A small protein that binds a helical surface has to solve two chemical problems at once. It must cover nonpolar side chains closely enough to exclude water, and it must offer partners to the charged and polar groups it covers along the way. The target here is a bacterial RNA polymerase sigma factor, whose site mixes leucines, valines and aromatic rings with arginines and glutamates. The binder has 64 residues, with two helices joined by a long loop. Every structure and binding outcome below is computed, and none comes from measurement.

The target sequence is: MERQAVTVQPVSETCADDALVSAARDGDRRAFGLLYQHYARMVHGILLCRVPPRDVDDLVQEVFLLALRQLHSLRDISRFGAWLGTITRNRANDYYRRSHSAERQMEPGAEEQAESRTNDHVVEQEAAMTLAVLRTLPETYRESLTLRLVEGMTGPEIAARMGLTHGSVRVNLHRGMQMLREKLAEKARGAGQNTGQRMREQKQVSEHE

The starting binder sequence is: MLEKKFFIATKEYYEKQKKQFLKNPDNYDLSDFPEPLTSEEDKKLKKIYVKYHLEYFDLKIKKL

Here is the predicted structure of the unmutated complex.
Amino acid sequence: MERQAVTVQPVSETCADDALVSAARDGDRRAFGLLYQHYARMVHGILLCRVPPRDVDDLVQEVFLLALRQLHSLRDISRFGAWLGTITRNRANDYYRRSHSAERQMEPGAEEQAESRTNDHVVEQEAAMTLAVLRTLPETYRESLTLRLVEGMTGPEIAARMGLTHGSVRVNLHRGMQMLREKLAEKARGAGQNTGQRMREQKQVSEHE
Amino acid sequence: MLEKKFFIATKEYYEKQKKQFLKNPDNYDLSDFPEPLTSEEDKKLKKIYVKYHLEYFDLKIKKL
Repeated sequence: MERQAVTVQPVSETCADDALVSAARDGDRRAFGLLYQHYARMVHGILLCRVPPRDVDDLVQEVFLLALRQLHSLRDISRFGAWLGTITRNRANDYYRRSHSAERQMEPGAEEQAESRTNDHVVEQEAAMTLAVLRTLPETYRESLTLRLVEGMTGPEIAARMGLTHGSVRVNLHRGMQMLREKLAEKARGAGQNTGQRMREQKQVSEHE
Repeated sequence: MLEKKFFIATKEYYEKQKKQFLKNPDNYDLSDFPEPLTSEEDKKLKKIYVKYHLEYFDLKIKKL
């Protein structure tokens, strides 16, 4: 017989984070490592719904390096999570300004990738489809859904880490799921019937990559 | 510009996280989702979540 004394306290974890943030500002690298462990899923999920998945891991590292360098300017330590989210979104915006988007193609394209080399796993294809559809949702819903469904954070964890209210997260998940269902249903129906009336883009050529 | 990955989690860290994940994959509990999910949706989302995380841990372990 095993019993799990689980007392889930989504909010009390931010108080423990305050001590870690304060210590990290004083140069305690282990404290910053613990902050990394606490927030990596949030940063990863925000990036995952904004930039190509293959670049996410490197950007996560860059976000935390930026955070460490700017930590001295954070006045309200209890806002570390919301502040980190802002750094994350800004880095994602800079990703598209740097060089990646200037050369080959606009990336947030959604679908396609019908290459015949590596996709042979039904679950992998379904995960890629779900993420692609998530990226088409309005930003507010996209982040909460990605954190909940892909990163596995609970609603209370999302609220605590991102500095949102529980009600806002609940609304975002509710409305986001409705939109996700609609778009997934559209893709299933369109695959059998409608013309390829997708977004059109016309300039994208290059056989070098 | 910033090339240092000085807060690198170790290979041991990711192996520990993977081991912990494998012990209880049912920690991915959607029962508190603010909208009812069908049984099929719940199963599909859990499979995607599990596959995504196992691949993530294996990638990080291999990279380190």

Each variant is made from the incumbent, the best design so far, and is compared with it.

It would seem that p.Tyr49Met leaves predicted affinity for the target lower. The binder's Tyr49, in the second helix, rests against target Glu151 and Gly152. With methionine there, no dependable complex emerges, perhaps because a flexible chain is a poor stand-in for a broad, rigid ring. The starting design remains the incumbent.

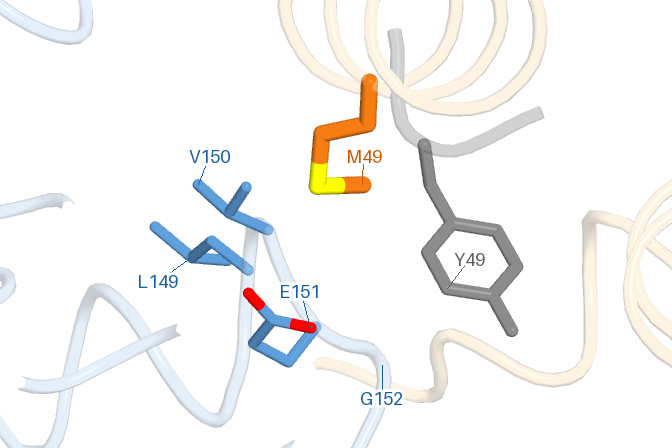
The site of p.Tyr49Met near target Leu149, Val150, Glu151 and Gly152, with the old side chain gray, the new one orange and target residues blue. Throughout, dashed lines are the polar contacts of just the one model drawn; only those that persist from model to model count as bonds in the text.

The p.Phe7Lys+p.Lys60Ile variant is predicted to bind about equally well. In the binder's first helix, Phe7 lies against target Tyr36 and Gln61, whereas lysine only grazes Gln61. Binder Ile60 sits closer to target Asp57 than the lysine it replaces, and binder Tyr14 settles against target Tyr36. Losses and gains may cancel, and neither edit is kept.

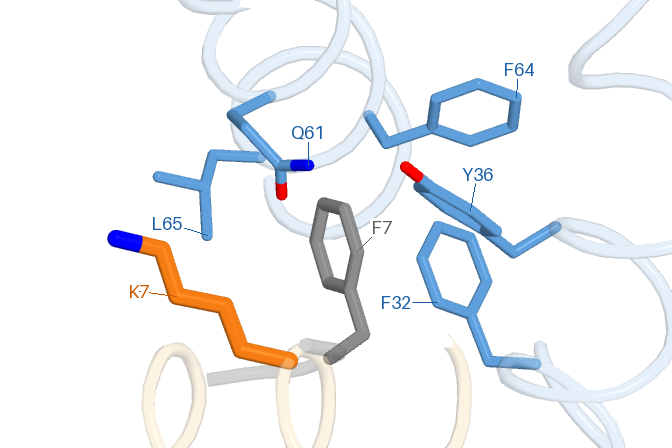
The edit p.Phe7Lys, with target Phe32, Tyr36, Gln61 and Leu65.

Once p.Leu30Met+p.Glu35Asp+p.Tyr49Lys+p.Lys63Gln is introduced, the binder is expected to become weaker. Its position on the target is now uncertain. Binder Leu30 has little contact to lose, but the edits also remove the Tyr49 ring, take away Lys63's salt bridge to target Asp58, and shorten Glu35, which reaches target His174 and Arg181. Blame cannot be divided among them, and the incumbent stands.

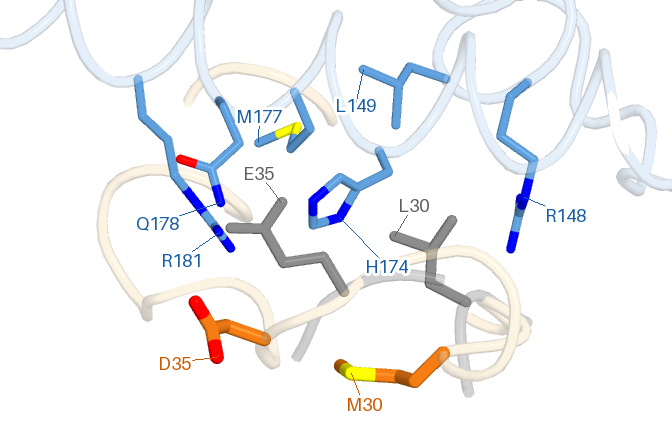
The edits p.Glu35Asp and p.Leu30Met, with target Arg148, Leu149, His174 and Arg181.

It would seem that p.Ile48Phe+p.Lys63Thr leaves predicted affinity higher. The binder's Ile48, in the second helix, touches target Glu126 and Ala127, while phenylalanine keeps Ala127 and extends to Val150. Near the binder's C terminus, Thr63 gives up the salt bridge to target Asp58. Binder Phe6 also gains target Phe32. Burial of the larger ring is a plausible source of the gain, though the edits are not tested separately. This variant becomes the incumbent.

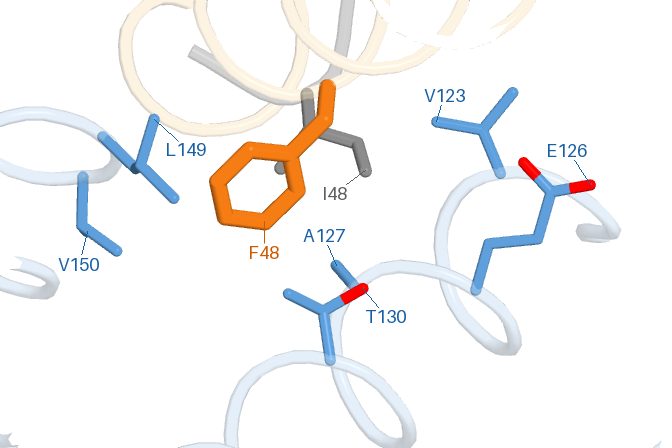
The edit p.Ile48Phe, with target Glu126, Ala127, Thr130 and Val150.

The p.Phe6Ile+p.Phe7Lys+p.Pro34Asp+p.Tyr52Phe variant is predicted to bind far worse. No reliable placement is found. In the incumbent, binder Phe6 nestles among target Phe32, Tyr36, Phe64 and Leu65, with binder Phe7 alongside, and both rings are removed. The binder also gains a charge where Pro34 meets target Arg170 and Leu173, and loses the hydroxyl of Tyr52 beside target Val150. Lost nonpolar cover may contribute, and the variant is discarded.

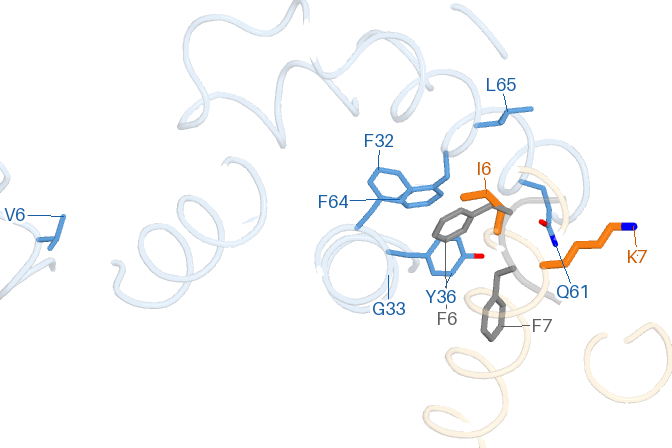
The edits p.Phe6Ile and p.Phe7Lys, with target Phe32, Tyr36, Phe64 and Leu65.

Once p.Tyr56Phe is introduced, the binder is expected to become tighter. Its Tyr56, in the second helix, hydrogen-bonds to target Asp57. Without the hydroxyl, the ring lies against target Ala40, Arg41 and His44, and the binder shifts. Binder Thr10 now reaches target Tyr36 and Gln37, while binder Phe6 leaves target Phe32, Phe64 and Leu65. A hydrogen bond can apparently be worth less than the seating available without it. The edit joins the incumbent.

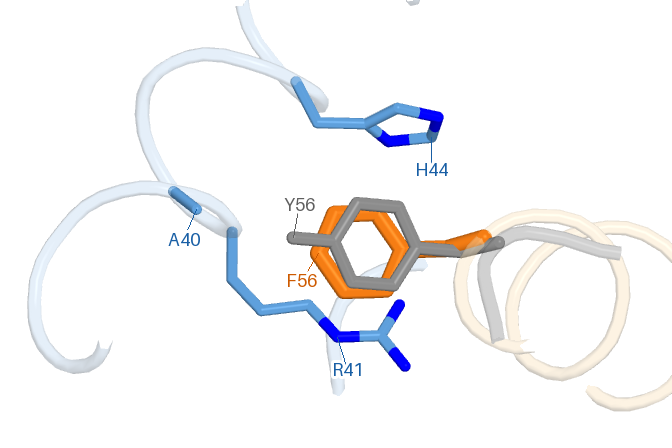
The edit p.Tyr56Phe, with the old binder laid onto the new pose beside target Ala40, Arg41 and His44.

It would seem that p.Leu30Thr+p.Phe33Tyr+p.Pro34Val+p.Tyr49Leu leaves predicted affinity much lower. The model yields no trustworthy complex. Binder Leu30 is peripheral, but Phe33 and Pro34 hold the loop against target Leu173 and its neighbors, where an added hydroxyl or a looser backbone could be costly. The loss of the binder's Tyr49 ring beside target Val150 might also account for the decline. Nothing is carried forward.

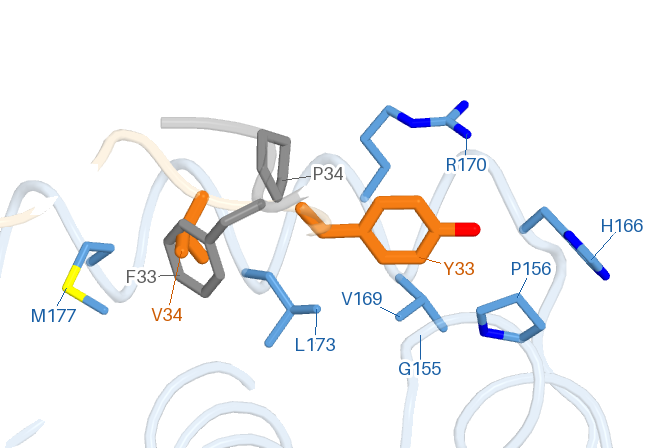
The edits p.Phe33Tyr and p.Pro34Val, with target Arg170, Leu173 and Met177.

The p.Tyr49Arg variant is predicted to bind far worse. The binder's arginine preserves tyrosine's contact with target Val150 and adds Leu149, but the loop rearranges. Binder Tyr28 loses its hold on target Leu149, including a backbone hydrogen bond, and binder Pro34 leaves target Arg170, although binder Phe33 gains leucine neighbors. A charge beside nonpolar residues may be unwelcome, and the methionine result suggests that the tyrosine's shape matters too. Tyr49 stays.

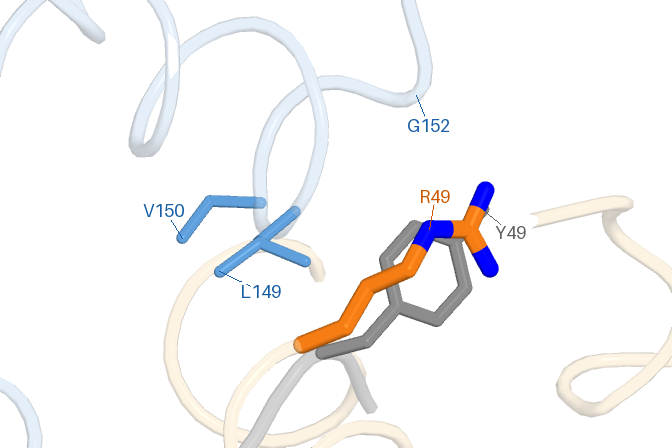
The edit p.Tyr49Arg, with target Leu149, Val150 and Gly152.

Once p.Thr10Ile+p.Glu35Asn is introduced, the binder is expected to become much weaker. Isoleucine cannot make the hydrogen bond from binder Thr10 to target Gln37, and neutral asparagine cannot form the salt bridge from binder Glu35 to target Arg181. In this setting the paired losses may be uncompensated, but the modelled complex is too uncertain to show it. The incumbent is unchanged.

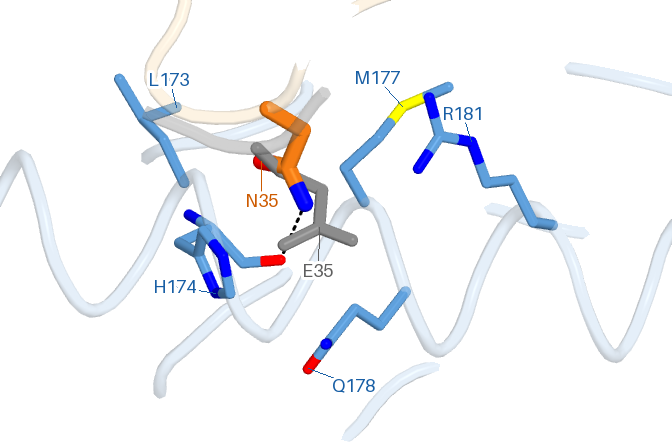
The edit p.Glu35Asn, with target His174, Met177, Gln178 and Arg181.

It would seem that p.Tyr13Leu+p.Tyr28Trp+p.Lys51Glu+p.Thr63Lys leaves predicted affinity far lower. In the incumbent, binder Tyr13 covers target Gln37, binder Tyr28 hydrogen-bonds to the backbone of target Leu149, and binder Thr63 bonds to target Asp57. The edit to binder Lys51, which touches target Ala127, also reverses a charge beside a glutamate-rich stretch of the target. With no credible pose to inspect, the cause stays open, and the edits are dropped.

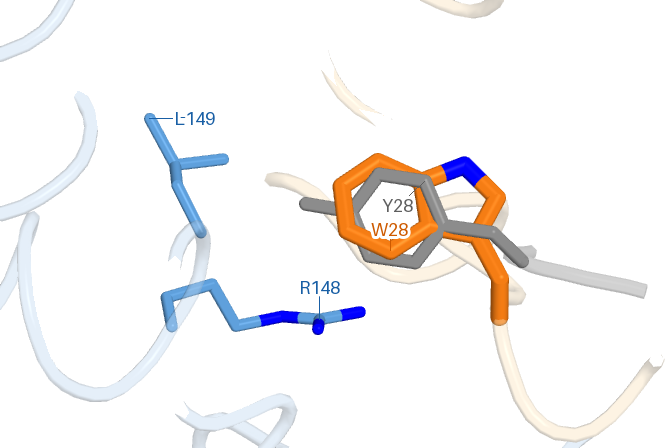
The edit p.Tyr28Trp, with target Arg148 and Leu149.

The p.Met1Glu+p.Pro34Arg+p.Phe48Leu+p.Thr63His variant is predicted to bind about equally well. Binder Leu48 retains target Thr130, Leu131 and Val150 but lacks phenylalanine's reach to Ala127 and Leu149. Binder His63 preserves the hydrogen bond to target Asp57, position 1 stays clear of the target, and Arg34 gives up proline's contacts. New contacts, such as binder Leu30 with target Leu149, may compensate. Proline is apparently dispensable in this combination, but the incumbent stays.

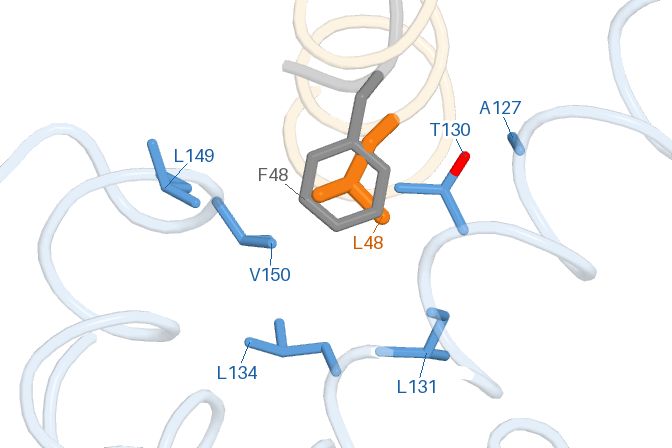
The edit p.Phe48Leu, with target Ala127, Thr130, Leu131, Leu149 and Val150.

Once p.Tyr14Phe+p.Glu41Asp is introduced, the binder is expected to become weaker. Binder Phe14 lies closer to target Tyr36 than the tyrosine does, and binder Asp41 keeps the salt bridge to target Arg181 while touching Met177. The loop, however, loses contacts with target Leu149, His174 and Met177. The shorter acid may keep its partner at the loop's expense, though its effect is not isolated. Neither edit is retained.

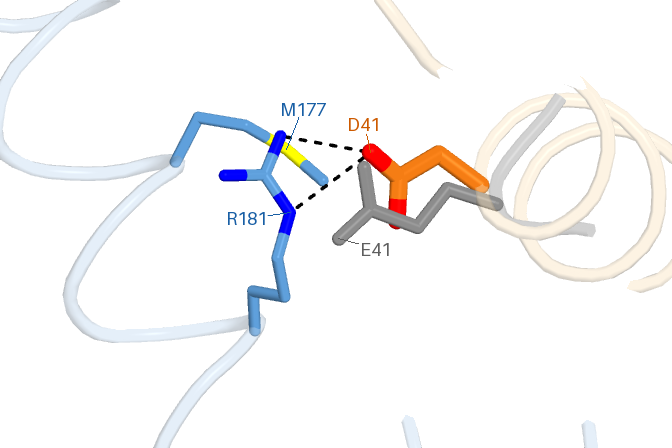
The edit p.Glu41Asp, with target Met177 and Arg181.

It would seem that p.Ala9Arg+p.Asp32Glu leaves predicted affinity much lower. The complex cannot be modelled with assurance. Binder Ala9 only brushes target Gln37, and a bulky arginine could crowd that helix. In the binder's loop, glutamate keeps the charge of Asp32 but may misplace its salt bridge to target Arg148. Either explanation is possible, and the incumbent holds.

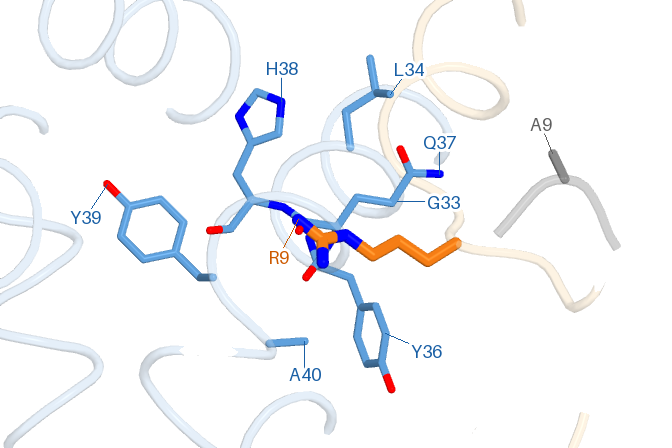
The edit p.Ala9Arg, with the variant laid onto the earlier design's pose near target Gly33, Tyr36 and Gln37.

The p.Glu35Gln+p.Phe56Leu variant is predicted to bind far worse. Glutamine removes the charge that binder Glu35 presents to target Arg181, and leucine removes the flat face that binder Phe56 presents to target Ala40, Arg41 and His44. No convincing pose remains to distinguish these effects, and both edits are set aside.

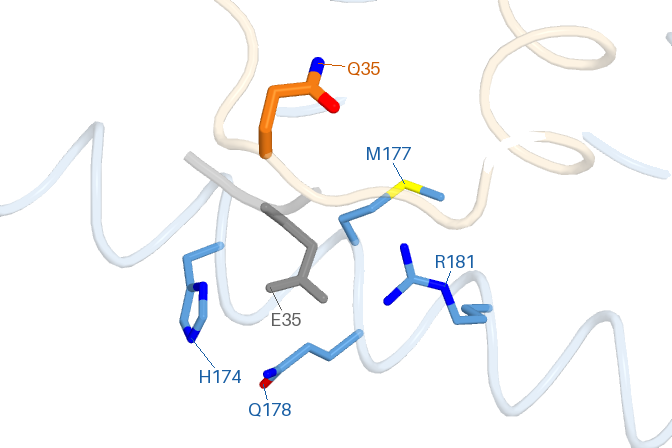
The edit p.Glu35Gln, with the variant laid onto the earlier design's pose near target His174, Gln178 and Arg181.

Once p.Phe6Tyr+p.Pro34His+p.Tyr49Phe+p.Phe57Gln is introduced, the binder is expected to become much weaker. The edits alter binder Phe6 beside target Arg29, Pro34 beside target Arg170 and His174, Tyr49 beside target Val150, and Phe57 at the fringe of target Arg41. The resulting placement is unreliable, and the old contacts point to no single cause. The incumbent is retained.

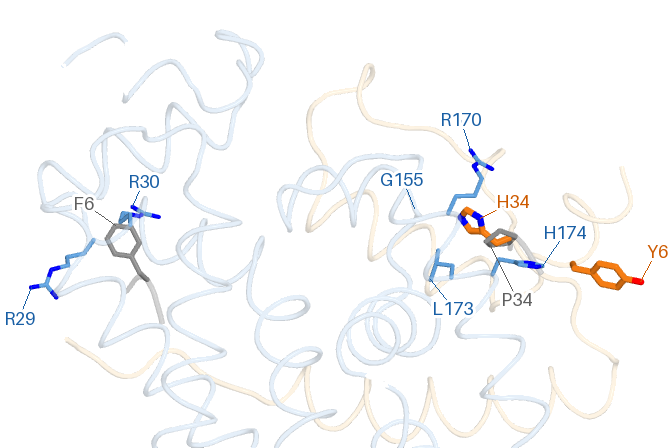
The edits p.Pro34His and p.Phe6Tyr, with target Arg29, Arg170, Leu173 and His174.

It would seem that p.Thr10Ile+p.Glu35Asn+p.Lys44Leu+p.Lys60Gln leaves predicted affinity higher. Binder Ile10 keeps target Tyr36 but loses Gln37, and binder Asn35 gives up the salt bridge to target Arg181 while hydrogen-bonding to the backbone of His174. Binder Leu44 meets target Glu126, where lysine has no lasting contact, and binder Lys47 forms a salt bridge to the same glutamate. Binder Gln60 forgoes the charge pairing with target Asp57 but keeps its hydrogen bond to Tyr36 and rests against that ring.

The first two edits alone fare far worse on the same incumbent, so replacing the lysines, one or both, reverses their predicted effect. Closer contact around target Glu126 and Tyr36 may be the reason. All four edits are kept.

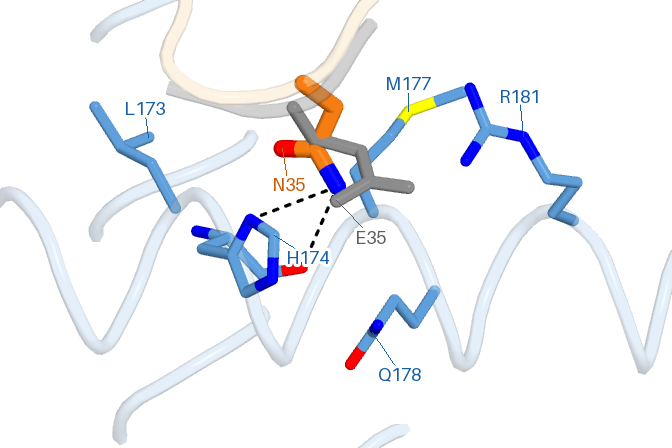
The edit p.Glu35Asn, with target Leu173, His174, Met177 and Arg181.

This variant is the best overall and is predicted to bind far better than the start, with a confidently modelled interface. It carries p.Thr10Ile+p.Glu35Asn+p.Lys44Leu+p.Ile48Phe+p.Tyr56Phe+p.Lys60Gln+p.Lys63Thr.

Its sequence is: MLEKKFFIAIKEYYEKQKKQFLKNPDNYDLSDFPNPLTSEEDKLLKKFYVKYHLEFFDLQIKTL

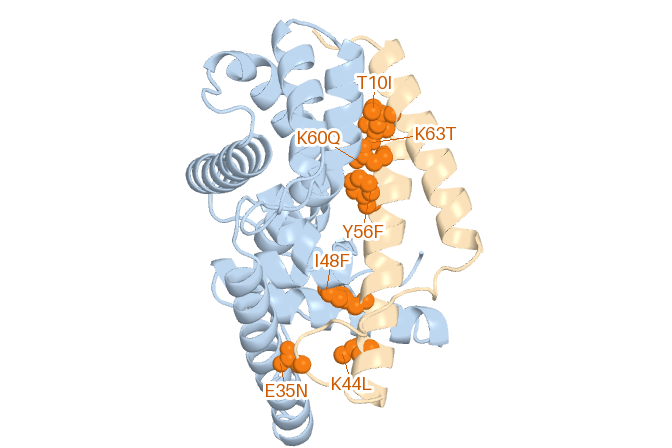
The whole final complex, with the target pale blue, the binder pale orange and the side chains that differ from the start as orange spheres.

The predictions favor a binder whose second helix covers the target with large, uncharged side chains. Binder position 48 suits phenylalanine against target Ala127, Leu131, Leu134 and Val150, with Tyr52 alongside, although leucine is tolerated in one combination. Position 49 favors tyrosine, and position 56 favors a ring without a hydroxyl against target Ala40, Arg41 and His44. In the first helix, binder Phe6, Ile10 and Tyr14 gather around target Tyr36.

In the loop, the favored design places binder Phe33 against target Leu173 and Met177 and bonds binder Tyr28 to the backbone of target Leu149. Binder Asp32 and Glu41 pair with target Arg148 and Arg181. The predictions argue against methionine or arginine at binder position 49, and for caution in changing the length of those acids. They also discourage trading away the polar contacts of binder Thr10 and Glu35 together, unless the trade comes with the edits to Leu44 and Gln60.